The target is a DUF1918 domain-containing protein from a Deltaproteobacteria bacterium.

Target sequence: MQPPAGRLVVGERVEAPGGRRGRVVAGRLIATNGAWRYTVALDDGATADYLDFELRRLTDVRGE

Starting minibinder: SSERERLLRGVIRTLRIYAKESSPAAKPIYREALRNVERNPDDFDRAFIEALILLGMDRKGARYFQRGFFRMVRRALEEEAR

All structures and changes in binding described here are computed predictions, not laboratory measurements.

## Step 1: M72W

The swap M72W, in the binder's fourth helix, is computed to be unfavorable. In the starting design, which serves as the first template, M72 lies against the target's N33, A35 and F53. With tryptophan there, the binder has no reliable placement on the target, so there are no new contacts to read. A flexible methionine can probably fit among these residues in a way that a broad, rigid ring cannot. The template keeps M72.

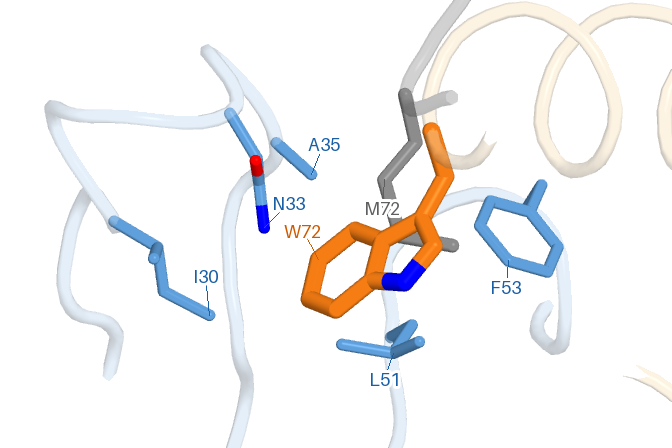
M72W is shown with the old side chain in gray, the new one in orange, and target residues I30, N33, A35, L51 and F53 in blue. Here and below, any dashes link polar atoms that lie close in one sampled model; the text counts only contacts that most of the models share.

## Step 2: R71K

R71K leaves predicted binding about the same. The binder's R71, also in helix 4, forms a salt bridge with the target's D52, whereas lysine keeps the charge but finds no lasting partner. The bridge therefore seems to add little, a reminder that a visible contact need not be an important one. The template is unchanged.

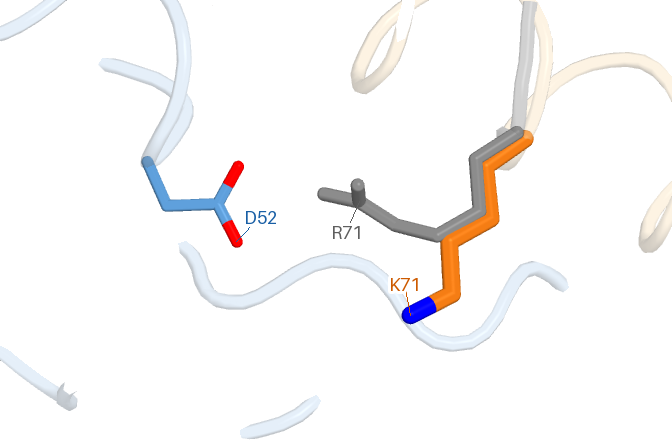
R71K is shown beside the target's D52.

## Step 3: G68A

With G68A, the design is predicted to bind more weakly. G68 in helix 4 only grazes the target's F53, and the alanine variant cannot be positioned with confidence. Alanine usually suits a helix better than glycine, so the likely problem is space: even one added methyl group may crowd the target's ring. Glycine stays.

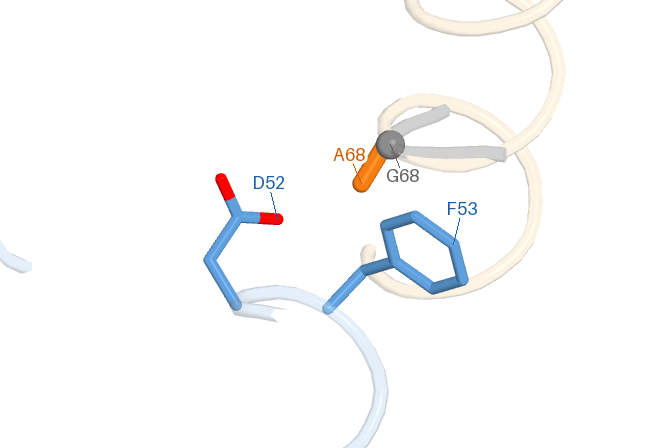
G68A is overlaid on the template's pose, near target residues D52 and F53.

## Step 4: F69L+M72F

F69L+M72F gives a far poorer predicted binder. In the template, both helix 4 residues press on the target's F53, and M72 also reaches its N33 and A35. The replacements are still hydrophobic, yet no convincing complex emerges, which suggests that shape matters here as well as greasiness. The loss cannot be divided between the two swaps, and neither is kept.

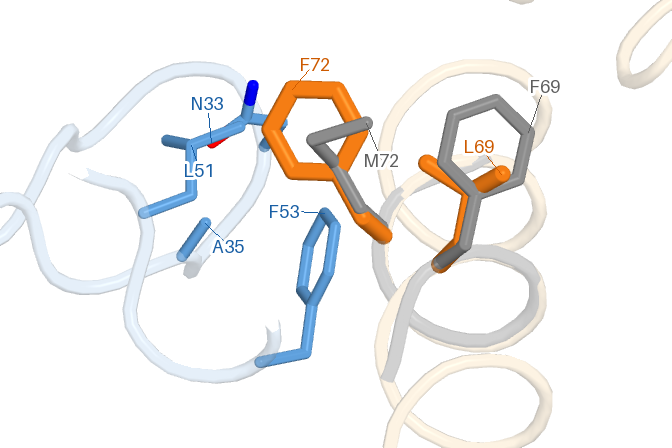
F69L+M72F is overlaid on the template's pose, with target residues N33, A35, L51 and F53.

## Step 5: A26G+F65L

The pair A26G+F65L is computed to be strongly unfavorable. A26 in helix 2 rests on the target's P17, while F65 in helix 4 covers its F53 and E54. Where the variant would sit is uncertain. Both swaps trim a contacting side chain, and glycine can also loosen a helix, so either or both could be responsible. The template stays as it is.

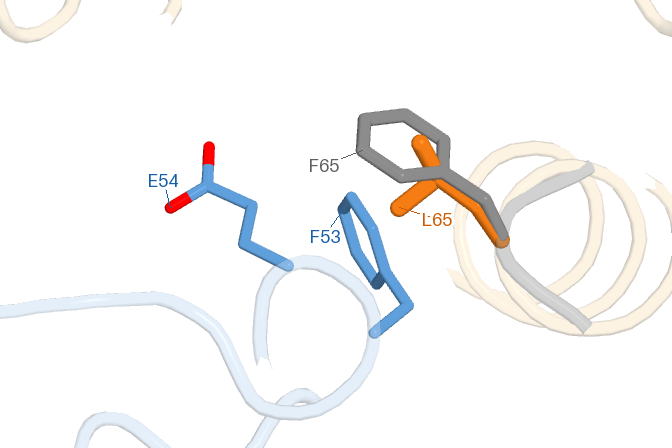
F65L is laid onto the template's pose beside the target's F53 and E54.

## Step 6: Y64R

The Y64R variant is predicted to bind more tightly. Y64 in helix 4 simply leans on the target's F53. Arginine preserves that contact and adds hydrogen bonds to the target's backbone at D52, F53 and L55. Its long stem can lie along a ring while its tip donates hydrogen bonds to carbonyl oxygens, which plausibly explains the gain. This variant becomes the template.

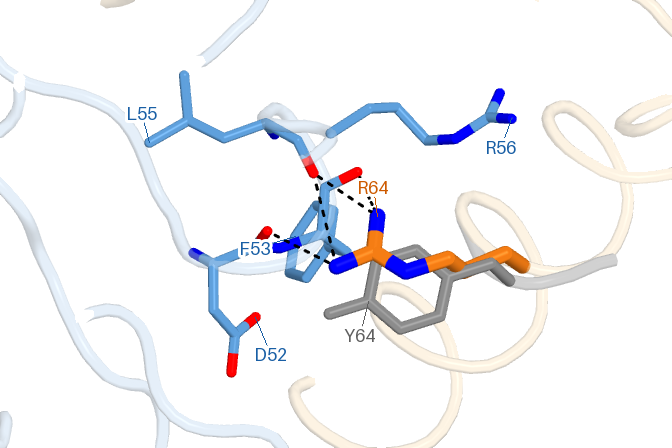
Y64R is shown with target residues D52, F53, L55 and R56.

## Step 7: A76L

Adding A76L makes a poorer predicted binder than the new template. A76 in helix 4 lightly brushes the target's T32 and N33. Leucine makes fuller contact with N33, but elsewhere the binder's R64 stops resting on the target's F53. The larger side chain may shift the helix, gaining a local contact at the expense of a distant one. Alanine is retained.

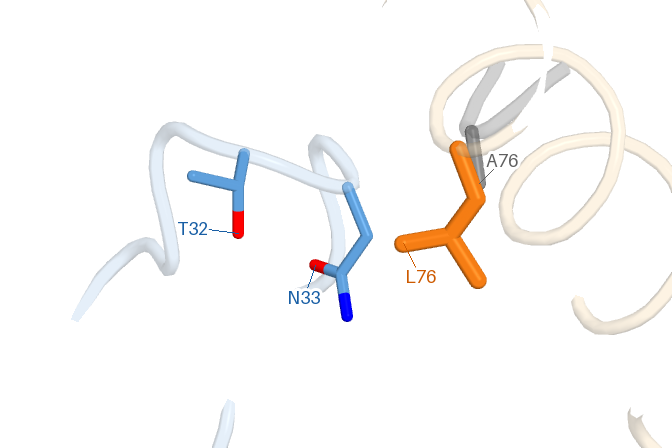
A76L is shown next to the target's T32 and N33.

## Step 8: N36Y+L55A

With N36Y+L55A, the design is predicted to bind much more weakly. Neither the binder's N36, in helix 2, nor its L55, in helix 3, has a consistent target contact, and the variant has no dependable bound arrangement. The contacts do not explain this result. One possibility is that the swaps disturb the binder's own fold. Both are dropped.

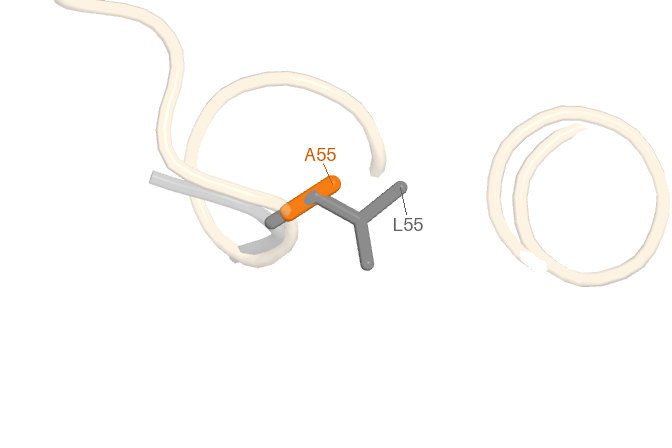
L55A is overlaid on the template's pose, with no target residue near enough to draw.

## Step 9: F69S

F69S is computed to be highly unfavorable. The binder's F69 meets the target's F53, one aromatic side chain against another, and with serine the docking becomes uncertain. A small polar residue presumably leaves that hydrophobic surface uncovered. Unlike step 4, this swap isolates position 69 and shows that it matters in its own right. F69 remains.

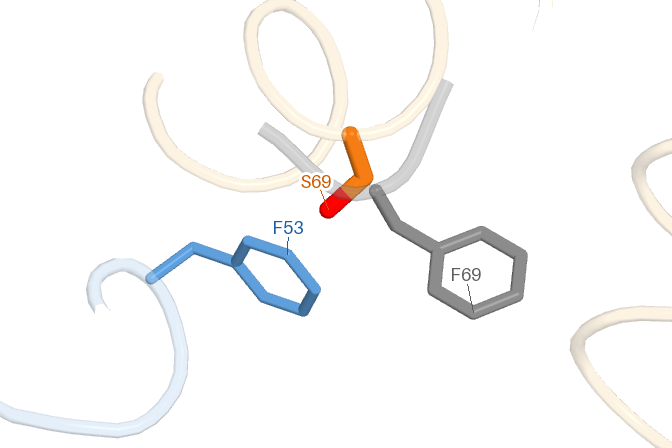
F69S is laid onto the template's pose beside the target's F53.

## Step 10: F69M

At the same position, F69M yields a much poorer predicted binder. Methionine is sizable and hydrophobic, but the template's contact with the target's F53 again gives way to an unreliable complex. Taken with serine, and with leucine in the earlier pair, this suggests that the site needs the flat shape of phenylalanine. The template is unchanged.

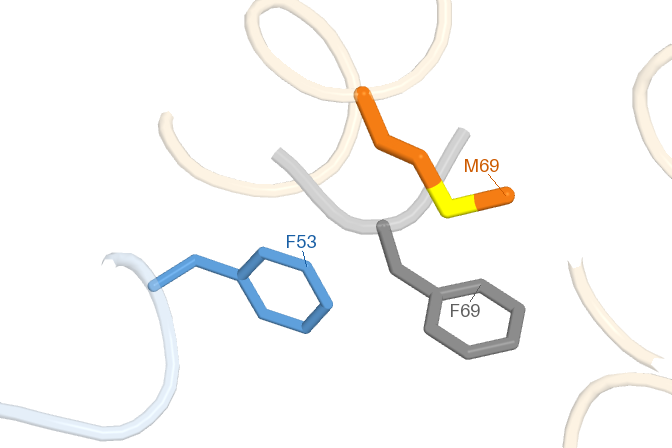
F69M is shown with the target's F53.

## Step 11: G61K+E79I

G61K+E79I, at opposite ends of helix 4, is computed to be favorable. The binder's E79 hardly reaches the target's T32, whereas isoleucine settles against it, a reasonable match for threonine's methyl group. Nearby, the binder's A76 now lies against the target's N33.

The other end looks more mixed. G61 only skims the target's R56, and lysine makes fuller contact but brings two positive charges close together. The salt bridge from the binder's D58 to that arginine also disappears. This step cannot assign the gain to either swap, and both join Y64R in the template.

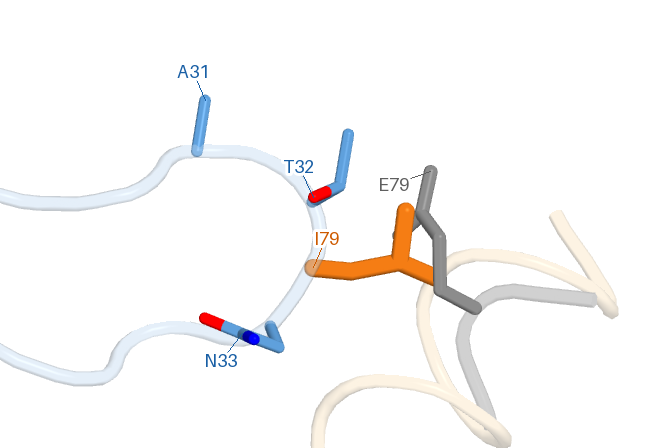
E79I is shown with target residues A31, T32 and N33.

## Step 12: I29H+K60M

The I29H+K60M variant is predicted to bind far more weakly. I29 in helix 2 sits against the target's P17, while K60 in helix 4 has only a glancing contact with its M1. No trustworthy placement is found after the swaps. A more polar histidine may suit proline's nonpolar ring less well than isoleucine does, although K60M could also contribute. Neither is carried forward.

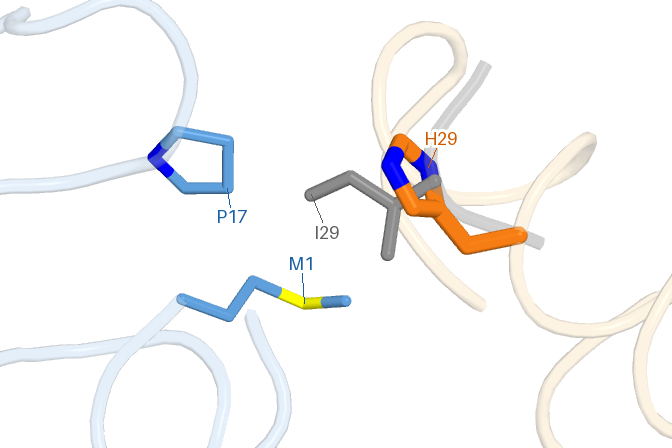
I29H is shown near the target's M1 and P17.

## Step 13: A25D

A25D produces a better predicted binder. Alanine at this helix 2 position contacts only the target's P17. Aspartate keeps that contact and extends to the target's R20 and Y50, forming a salt bridge with the first and a hydrogen bond with the second. The gain probably comes from placing a carboxylate where both a positive charge and a hydrogen bond donor are within reach. A25D enters the template.

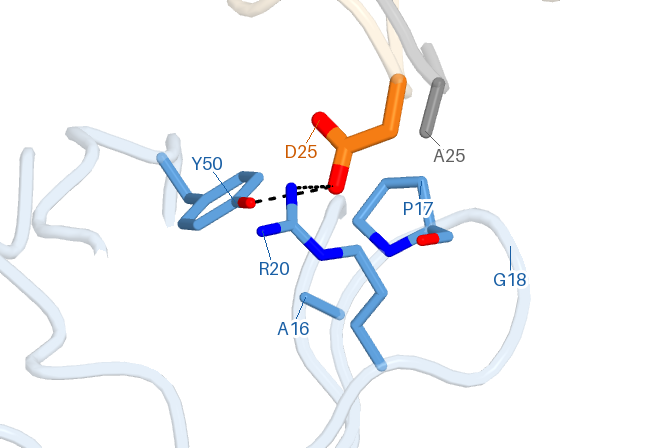
A25D is shown among target residues A16, P17, G18, R20 and Y50.

## Step 14: K61V+F65N

Together, K61V+F65N are computed to be very unfavorable. In the current template, K61 still lies along the target's R56 and also forms a salt bridge with its E15, while F65 covers the target's F53 and E54. The variant's position on the target is unresolved. Valine cannot make the salt bridge, and asparagine lacks the broad nonpolar face of phenylalanine. As in step 5, a large loss accompanies the removal of F65, but neither step isolates it. Both template residues stay.

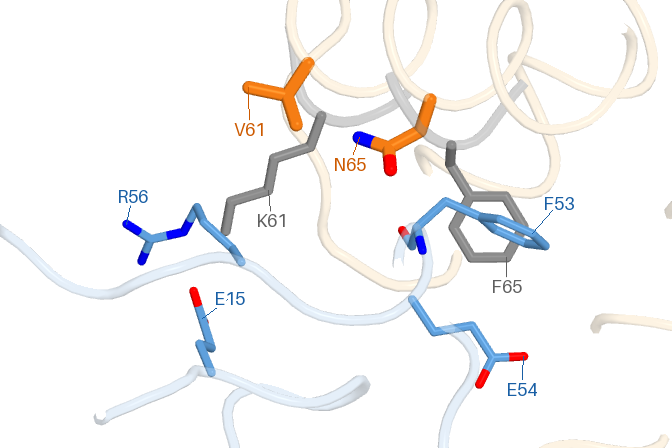
K61V+F65N is overlaid on the template's pose, with target residues E15, F53, E54 and R56.

## Step 15: S23P

S23P gives a design predicted to bind much more weakly. S23, in the binder's loop just before helix 2, touches the target's Y50, and the proline variant has no well-defined binding mode. Proline restricts the backbone and lacks an amide hydrogen, so it may reshape the loop and displace the binder's nearby D25. Serine is kept.

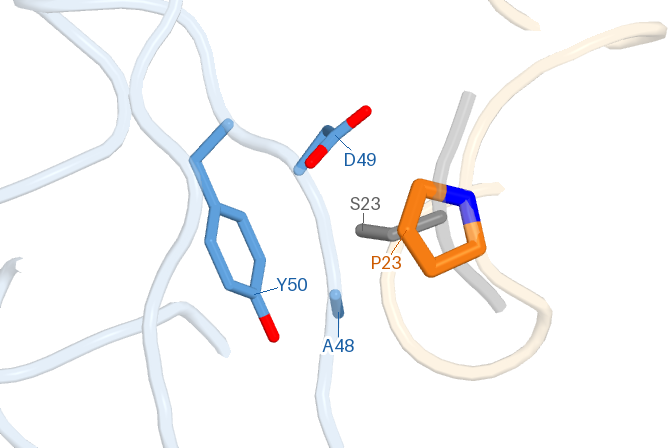
S23P is laid onto the template's pose near the target's A48, D49 and Y50.

## Step 16: I79A

The I79A variant is a poorer predicted binder. Isoleucine in helix 4 rests against the target's T32, which the shorter alanine scarcely reaches. This single swap suggests that the contact is useful and that E79I contributes to the gain in step 11, though it says nothing about the share of G61K. The template keeps I79.

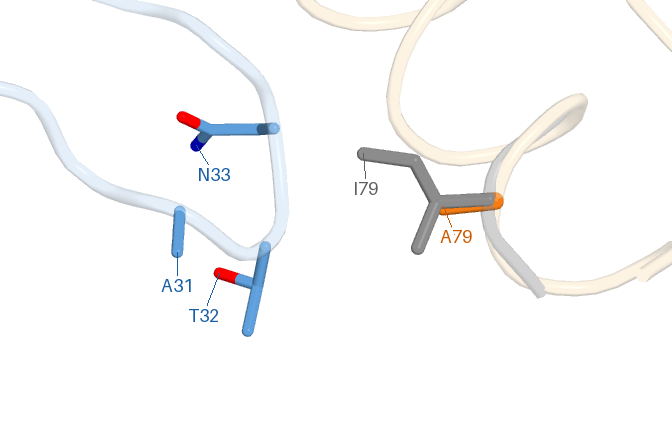
I79A is shown with target residues A31, T32 and N33.

## What this target wants from a binder

The best design of the series carries A25D+G61K+Y64R+E79I. It is predicted to bind far more tightly than the starting design, and its interface is modelled with confidence.

Final sequence: SSERERLLRGVIRTLRIYAKESSPDAKPIYREALRNVERNPDDFDRAFIEALILLGMDRKKARRFQRGFFRMVRRALEIEAR

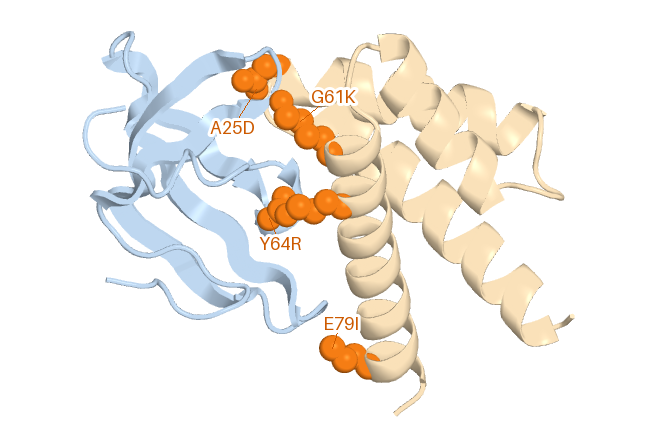
The whole final complex is shown with the target in pale blue, the binder in pale orange, and the side chains of A25D+G61K+Y64R+E79I as orange spheres.

The predictions favor a closely fitted hydrophobic surface around the target's F53, supplied by the binder's F65, F69 and M72, with glycine at 68 apparently leaving room. The case for phenylalanine is clearest at 69, since the evidence at 65 comes only from paired swaps. Further along helix 4, they favor a small alanine at 76 beside the target's N33 and a larger nonpolar isoleucine at 79 against its T32.

Arginine is preferred to tyrosine at binder position 64, although its backbone hydrogen bonds from step 6 are not among the final model's contacts. The binder's K61 pairs with the target's E15 but sits near its like-charged R56, and its separate value is untested.

At the patch formed by the target's P17, R20 and Y50, the predictions favor aspartate at binder position 25, flanked by S23 and, on paired evidence only, a nonpolar I29. The binder's Y18 rests on the target's L51 and its Y30 hydrogen bonds to the target's E54, but no step varies either tyrosine.

The predictions argue against extra bulk at binder positions 68, 72 and 76, loss of the ring at 69, proline at 23, and trimming 79 to alanine. They also call for care away from the interface, where N36Y+L55A brings a large predicted loss without altering any residue in steady contact with the target.